Scientist: The surface to be covered is a helix, nearby loops and a little strand on a peptidoglycan DD-metalloendopeptidase family protein from Bacteroidota.

The target is: MDLSFTQVLVDLASLGRINVLDLSIDPADYLHIDLSRSIAERISYDLSKPDECEAYITSELIRLGRNVACGGYLEERLIYRSQLFVEEGEKVRSIHLGMDFWCKAGTPVYVPVEGVLHGFKDNNDPGNYGPTIILAHSTQDITWYSLYGHLSRGSLKNLEIGQYMPAGSILGKIGTKEENGEYAPHLHFQLIQDLQGMIADYPGVCALKDLEFYQMNCPDPNLLLQI

The starting nanobody, numbered sequentially rather than by an antibody scheme, is: QVQLQESGGGLVQAGGSLRLSCAASGTISSFDYLGWYRQAPGKERELVAGISSDGSTDYADSVKSRFTISRDNAKNTVYLQMNSLKPEDTAVYYCAAFKPFIGGSSYWGQGTQVTVSS

Co-folded model of the target and the binder:
């Protein structure tokens, strides 16, 4: 039987509940929040400013009685307007390739599937990931990767490339806006089949013209998490 | 495990008052947000009033100036004083305690019925 990356993720999810945050959080406590271009244009908050983004998300969590906001896979966002996101030929990379989790700085991030540490780096340019970890996984003879962005700087201490990372162990903590690339505190979680030779970084957004490739290479994290 | 129990609901004529109480089995000062929500038949649950750990309060526009949320940390109790009640205030009222952005558990009471007759 041939297995695809998508099928491997679905199979893993069928074996039990998997997450990157504490499993004790009830799935009903998550709010799938819409931060798309169309919402950003209709609200009074400037989502490109970390404190206003946090205030908007806070108001929605309170309005609906939820603890954790999440979402954003394949969402077009206005907040990717900086020169960091402009490709050669001035195309704007605006489509988000991961799933975000908005939690306070210091919130623990957990290893969802056992793997090994593939790479880590503080990608510290404004608007980039900040502290980043990439894990390598091997499931049913398929190699794949998971990327964890916007972590605290402390999350990178005492790491060794190739170290074993058991499922359910603490990987790191969500960073402050001052260390995470100037975003409201959150985790960027992304699944990647082919890192294309990269070690401690990978595109977290793409231009619309490149979507066909990136959608296949970076499938929906919720295939694994099902929240 | 925190349990929340509402009391004080009932039938009241329009223009009347009720005071809802929400007793917690644990310390309410440990939660970042305490709120009263309501749900009328066929409608979605909505925030009525909330109080943050720093004492700041939120009110739905439809109840502003008529309802007052307060808390008594010593008694582990949250209150909703409802004055000038209208038939549109008829709903099941729920107490909730949660920690936005912290990712801990949220807790909800079973609800208490408030019925305002015209």
């Amino acid at each position: 039987m041939d297995l695809s990356f998508t099928q491997v993720l679905v199979d893993l999810a069928s074996l039990g509940r998997i997450n990157v945050l504490d499993l004790s959080i009830d799935p009903a406590d998550y709010l799938h929040i819409d931060l798309s271009r169309s919402i950003a244009e209709r609200i009074s908050y400037d989502l490109s400013k970390p404190d206003e983004c946090e205030a908007y998300i806070t108001s929605e969590l309170i309005r609906l009685g939820r603890n954790v906001a999440c979402g954003g896979y394949l969402e077009e966002r206005l907040i990717y307007r900086s020169q960091l996101f402009v490709e050669e030929g001035e195309k704007v990379r605006s489509i988000h390739l991961g799933m975000d989790f908005w939690c306070k700085a210091g919130t623990p991030v957990y290893v969802p599937v056992e793997g090994v540490l593939h790479g880590f780096k503080d990608n510290n340019d404004p608007g980039n990931y900040g502290p980043t970890i990439i894990l390598a996984h091997s499931t049913q003879d398929i190699t794949w990767y998971s990327l964890y962005g916007h972590l605290s700087r402390g999350s990178l201490k005492n790491l060794e490339i190739g170290q074993y990372m058991p499922a359910g162990s603490i990987l790191g903590k969500i960073g402050t806006k001052e260390e995470n690339g100037e975003y409201a505190p959150h985790l960027h979680f992304q699944l990647i089949q082919d890192l294309q030779g990269m070690i401690a970084d990978y595109p977290g957004v793409c231009a619309l013209k490149d979507l066909e490739f990136y959608q296949m290479n970076c499938p929906d994290p919720n295939l694994l998490l099902q929240i | 495990q925190v349990q929340l129990q509402e009391s004080g609901g009932g039938l009241v004529q329009a223009g009347g008052s009720l005071r809802l109480s929400c007793a917690a089995s644990g310390t309410i000062s440990s939660f970042d947000y305490l709120g009263w929500y309501r749900q009328a038949p066929g409608k979605e649950r909505e925030l009525v009033a909330g109080i943050s750990s720093d004492g700041s309060t939120d009110y739905a526009d439809s109840v502003k100036s008529r309802f007052t949320i307060s808390r008594d940390n010593a008694k582990n109790t949250v209150y909703l004083q409802m004055n000038s009640l209208k038939p549109e205030d008829t709903a099941v009222y729920y107490c909730a305690a949660f920690k936005p952005f912290i990712g801990g558990s949220s807790y909800w009471g079973q609800g208490t019925q408030v019925t305002v007759s015209s």

Colleague: All structures and binding effects here are predicted; none are measured. Initially, the binder's Y33 in CDR1 rests on target I62, and framework Y37 hydrogen bonds to that residue's backbone. Binder Y37, F98 and W108 surround target G65, while the CDR3 loop also reaches target D29, T58, L61, N67 and K104.

Scientist: Assess whether Y33S with K99T damages binding.

Colleague: It does; predicted binding suffers badly, and no reliable bound arrangement emerges. Binder K99 has no steady contact to lose, so the likelier cause is removing the ring that covers target I62, though the mutations aren't separated.

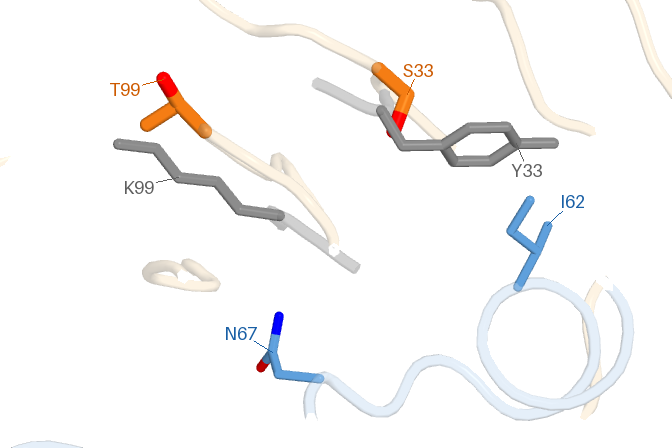
Y33S and K99T near target I62 and N67, with old side chains gray, new ones orange and target residues blue. Each close-up shows one of several predicted models, with close polar atoms joined by dashes; only those that persist from model to model count as bonds in the text.

Scientist: Rate F101K with S105Y as a change to predicted binding.

Colleague: Neutral, most likely, so neither is kept. The binder shifts: its residue 101 leaves target T58 and L61 for I62, which its I102 also reaches, and its S106 loses a hydrogen bond to target D29. Y105, like the serine, only grazes target S24 and N67. Gains and losses may cancel.

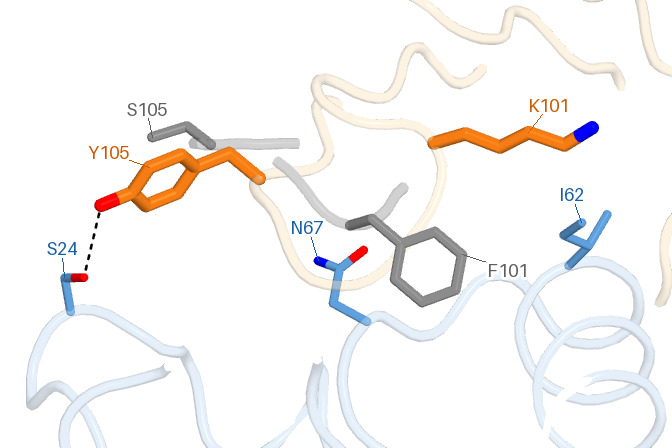
F101K and S105Y near target S24, I62 and N67, with the old binder laid onto the new pose.

Scientist: Is binding impaired by F98Y?

Colleague: Yes, severely, in the prediction. The binder's phenylalanine lies against target G65, whereas the tyrosine design finds no convincing placement. Glycine lets a ring approach the backbone closely, perhaps leaving an added hydroxyl neither room nor a partner.

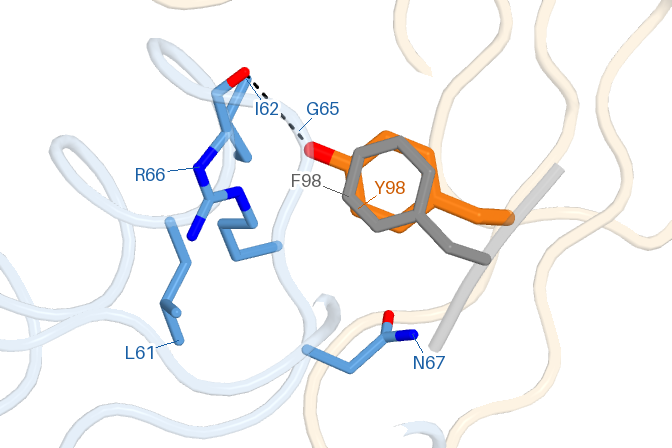
F98Y beside target L61, I62, G65, R66 and N67.

Scientist: Is the design with G103I and S105T predicted to bind less or more avidly than the best design so far?

Colleague: Far more avidly, as modelled, and both mutations are carried forward. Binder G103 only brushes target I25 and V68, but isoleucine settles against D22, I25 and C103. T105 hardly meets target N67. The newly buried nonpolar surface plausibly outweighs the lost hydrogen bonds from binder G104 to target N67 and binder S106 to target D29.

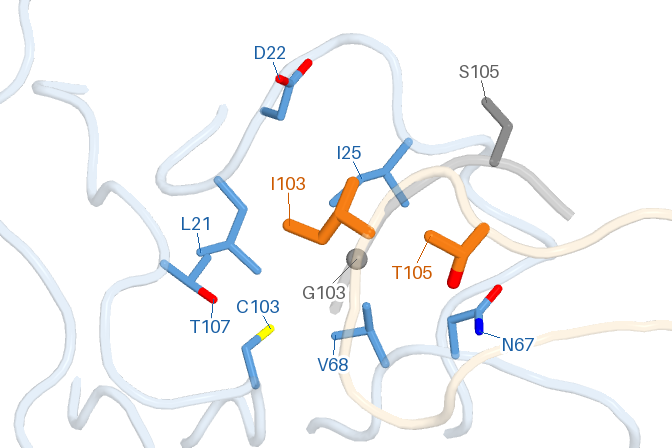
G103I and S105T among target L21, D22, I25, N67 and C103.

Scientist: Is weaker binding predicted for Y33F with I102V?

Colleague: No; better binding is expected, and this becomes the best design so far. Binder F33 still covers target I62. V102 keeps the contact with target K104 and gains a backbone hydrogen bond to N67, while binder K99 loses one there. Both side chains get smaller, and neither can take the credit alone.

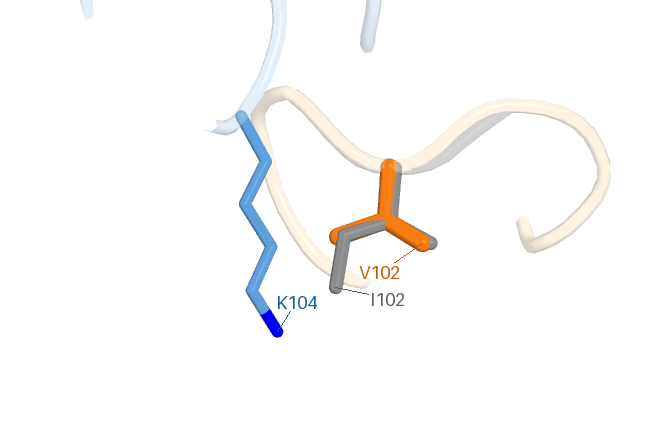
I102V beside target K104.

Scientist: Assess whether P100Q with G104T harms binding.

Colleague: It does; computed binding falls sharply, with no dependable docking. Beforehand, binder P100 rests on target T58 and G104 skims N67. Proline restricts a backbone and glycine permits unusual turns, so either replacement might disturb the loop, or glutamine may be too polar here.

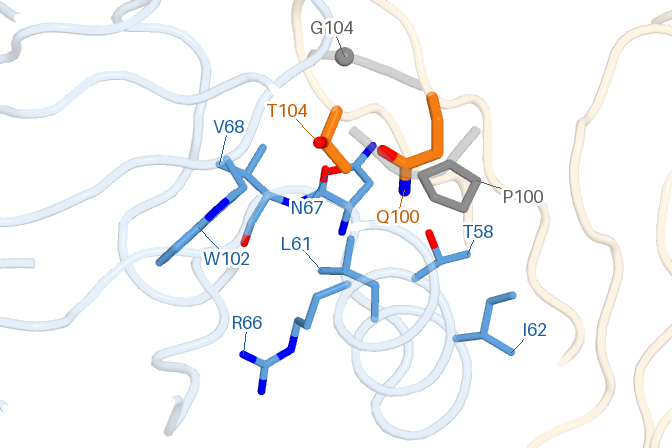
P100Q and G104T laid onto the earlier design's pose, near target T58, L61, I62 and N67.

Scientist: How would you rate T105S?

Colleague: Neutral for predicted binding, so T105 stays. In the best design so far it hydrogen bonds to target N67, and serine does too, while binder P100 gains contact with target I62. Threonine's methyl seems dispensable, which suggests that G103I drives the earlier gain.

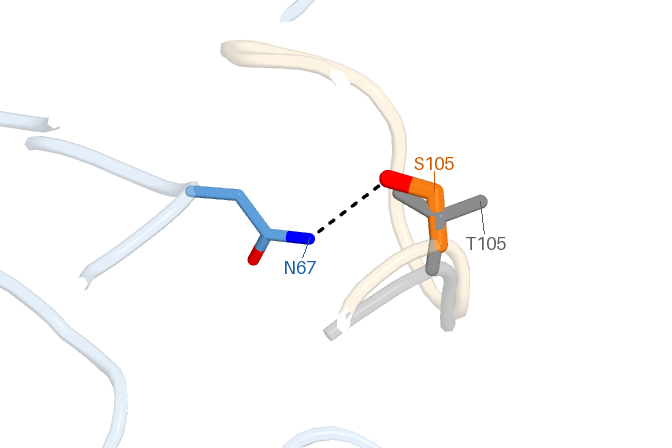
T105S beside target N67.

Scientist: Is binding impaired by F98Q with I103K?

Colleague: Yes, it is predicted to be greatly impaired, with no trustworthy placement. Before the change, binder F98 touches target I62 and G65, and I103 nestles against target L21, D22, I25 and C103. Lysine might seem to suit the acidic D22, but the patch is largely nonpolar. Either mutation could spoil a hydrophobic contact.

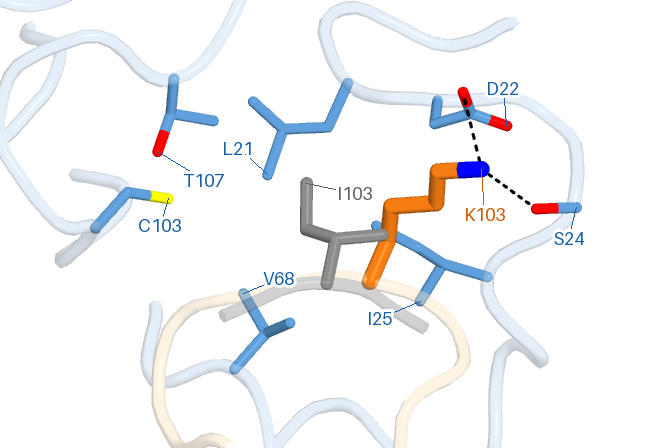
I103K among target L21, D22, I25, V68 and C103.

Scientist: Is the S106Q design expected to bind less or more avidly?

Colleague: About equally, by prediction, and it isn't kept. Binder S106 scarcely reaches target N67. Glutamine hydrogen bonds to the backbone of target G65, but binder F98 loses its contact there, so one interaction may simply replace another.

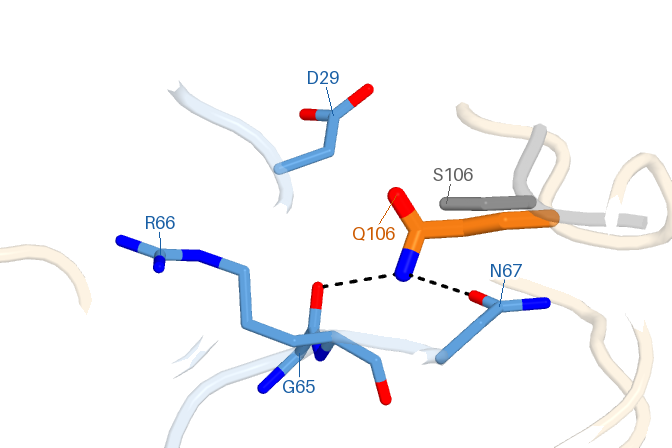
S106Q near target D29, G65, R66 and N67.

Scientist: Would one anticipate poorer predicted binding from F98T with F101W?

Colleague: Yes, weaker binding is predicted. Binder F101 lies among target E54, I57, T58, L61, W102, C103 and K104. Tryptophan keeps that site and the backbone bonds to N67 and K104, reaches P185 and hydrogen bonds to T58. Binder P100 also gains target I62. But T98 gives up target I62 and G65 and merely grazes N67. That loss probably dominates, though tryptophan isn't assessed alone.

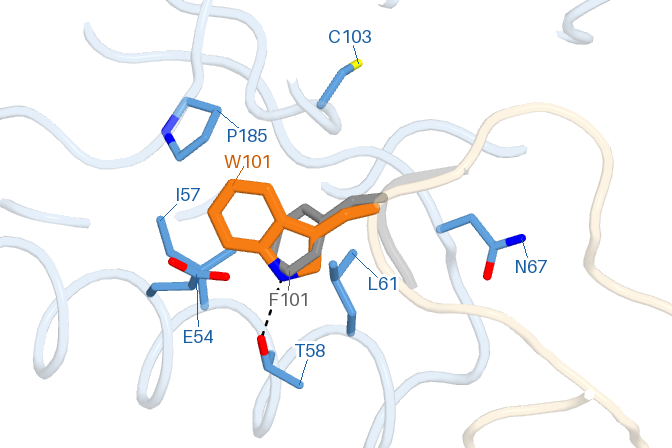
F101W among target E54, I57, T58, L61, N67, C103 and P185.

Scientist: Assess whether F33Y with S106W damages binding.

Colleague: It does; modelled binding suffers heavily, and the complex becomes uncertain. Beforehand, binder F33 covers target I62 and S106 just brushes N67. Earlier designs accommodate Y33, so crowding by the bulky tryptophan is the stronger suspect.

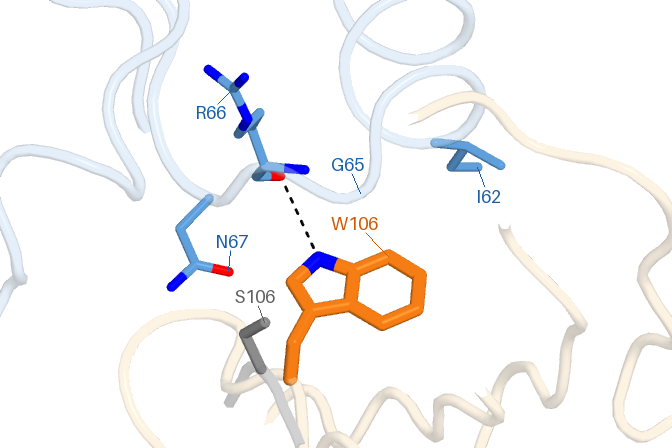
S106W near target I62, G65, R66 and N67.

Scientist: Rate F33W with T105I.

Colleague: Neutral is the prediction, and neither is adopted. Binder W33 still lies on target I62, which binder P100 now touches too. I105 has no hydroxyl but hydrogen bonds to target N67 through its backbone. Both positions appear to allow some variety.

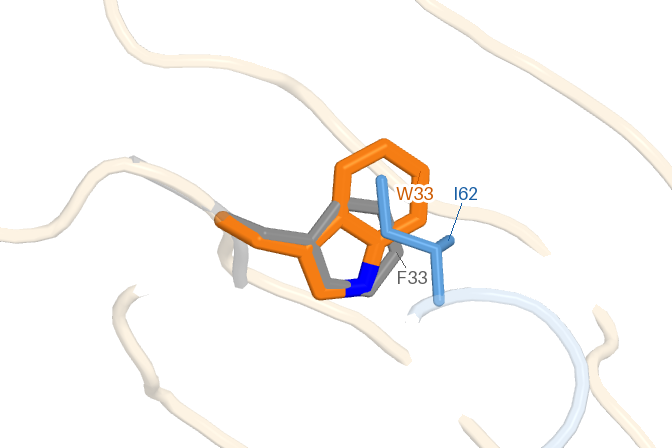
F33W beside target I62.

Scientist: Is binding impaired by F98N?

Colleague: Yes, the computed loss is large. Binder residue 98 trades its packing against target I62 and G65 for a hydrogen bond to the R66 backbone. Binder P100 gains target I62, and binder S106 bonds to the target's G65 backbone, yet these additions apparently cannot replace the ring.

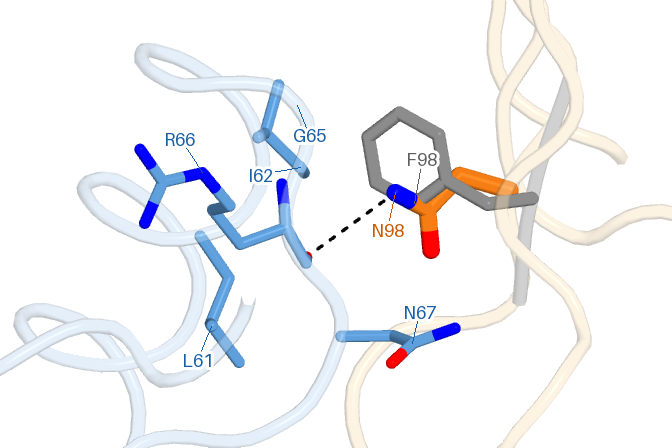
F98N near target L61, I62, G65, R66 and N67.

Scientist: Is the P100I design expected to bind less or more avidly than the best design so far?

Colleague: More avidly, as modelled, so P100I is carried forward. Isoleucine rests on target T58 just as proline does. Binder K99 regains its backbone hydrogen bond to target N67, although binder F98 loses target I62 and binder F101 loses target T58. Releasing proline's constraint while staying nonpolar may let the loop sit better.

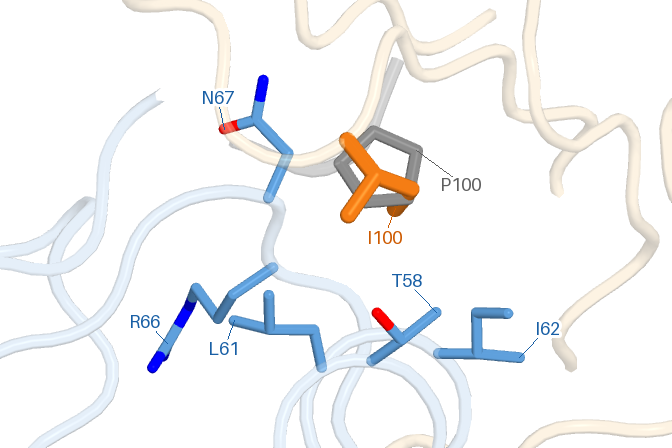
P100I near target T58, L61, I62, R66 and N67.

Scientist: Would one expect the design with F33Y and S106P to bind less well?

Colleague: Yes, weaker binding is expected. Binder Y33 stays on target I62, joined by binder F98 and I100, and P106 presses on target N67, which serine only skims. However, F98 leaves N67, binder F101's backbone pairing with N67 gives way to a different hydrogen bond, and binder I103 loses target L21. Proline may distort the loop, but the tyrosine could contribute.

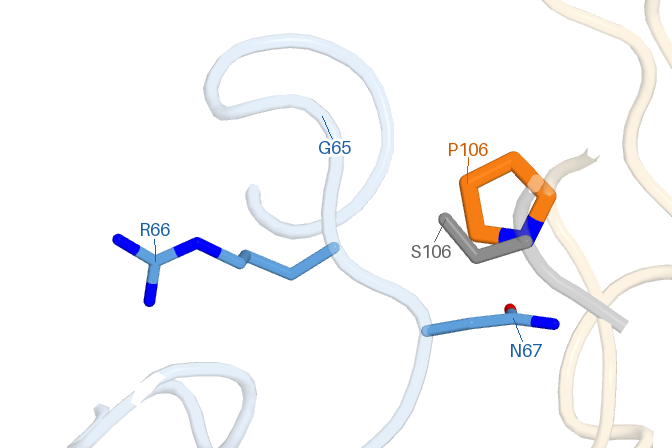
S106P beside target G65, R66 and N67.

Scientist: Assess whether F33K with K99A damages binding.

Colleague: It does; predicted binding is far worse. The contacts don't explain it: binder K33 still touches target I62, A99 keeps the backbone bond to target N67, and binder I100 gains target L61. A charged lysine may simply be a poor cover for isoleucine, though K99A could also matter.

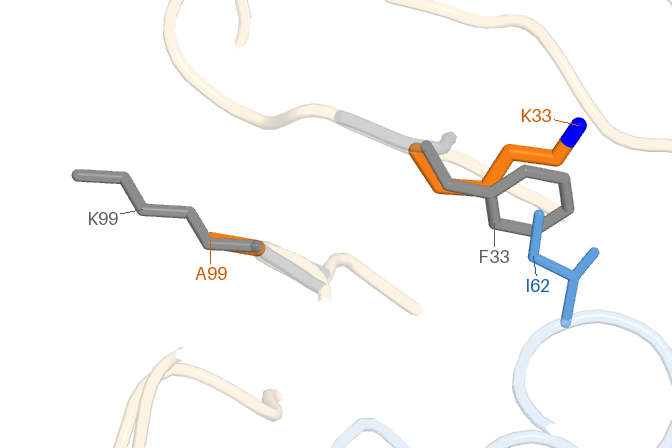
F33K and K99A with target I62.

Scientist: Which design is best overall?

Colleague: The one carrying Y33F, P100I, I102V, G103I and S105T. It is predicted to bind far better than the start, with a confidently modelled interface.

Its sequence is: QVQLQESGGGLVQAGGSLRLSCAASGTISSFDFLGWYRQAPGKERELVAGISSDGSTDYADSVKSRFTISRDNAKNTVYLQMNSLKPEDTAVYYCAAFKIFVIGTSYWGQGTQVTVSS

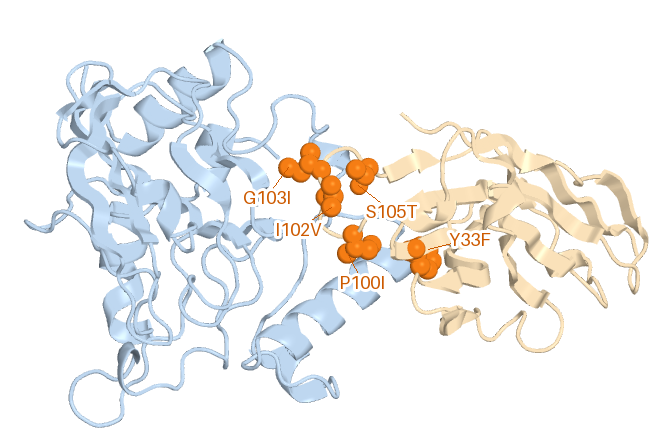
The final complex, with the target pale blue, the binder pale orange and side chains that differ from the start as orange spheres.

Scientist: What does this target want from a binder?

Colleague: The predictions favor nonpolar side chains on a CDR3 whose backbone hydrogen bonds to target N67 and K104. That means binder F98 against target G65, binder I100 on target T58, binder F101 between the helix and target W102 to K104, and binder I103 on target L21, D22, I25 and C103. An aromatic ring at binder position 33 covers target I62, supported by framework Y37 and W108 around G65. Binder V102 suits target K104, and position 105 is tolerant.

They disfavor polar replacements for binder F98, even tyrosine. With less certainty, since these mutations come in pairs, they also disfavor serine or lysine at 33, lysine at 103, glutamine at 100 with threonine at 104, and tryptophan or proline at 106. An added hydrogen bond is not expected to repay the loss of a well-placed hydrophobic side chain.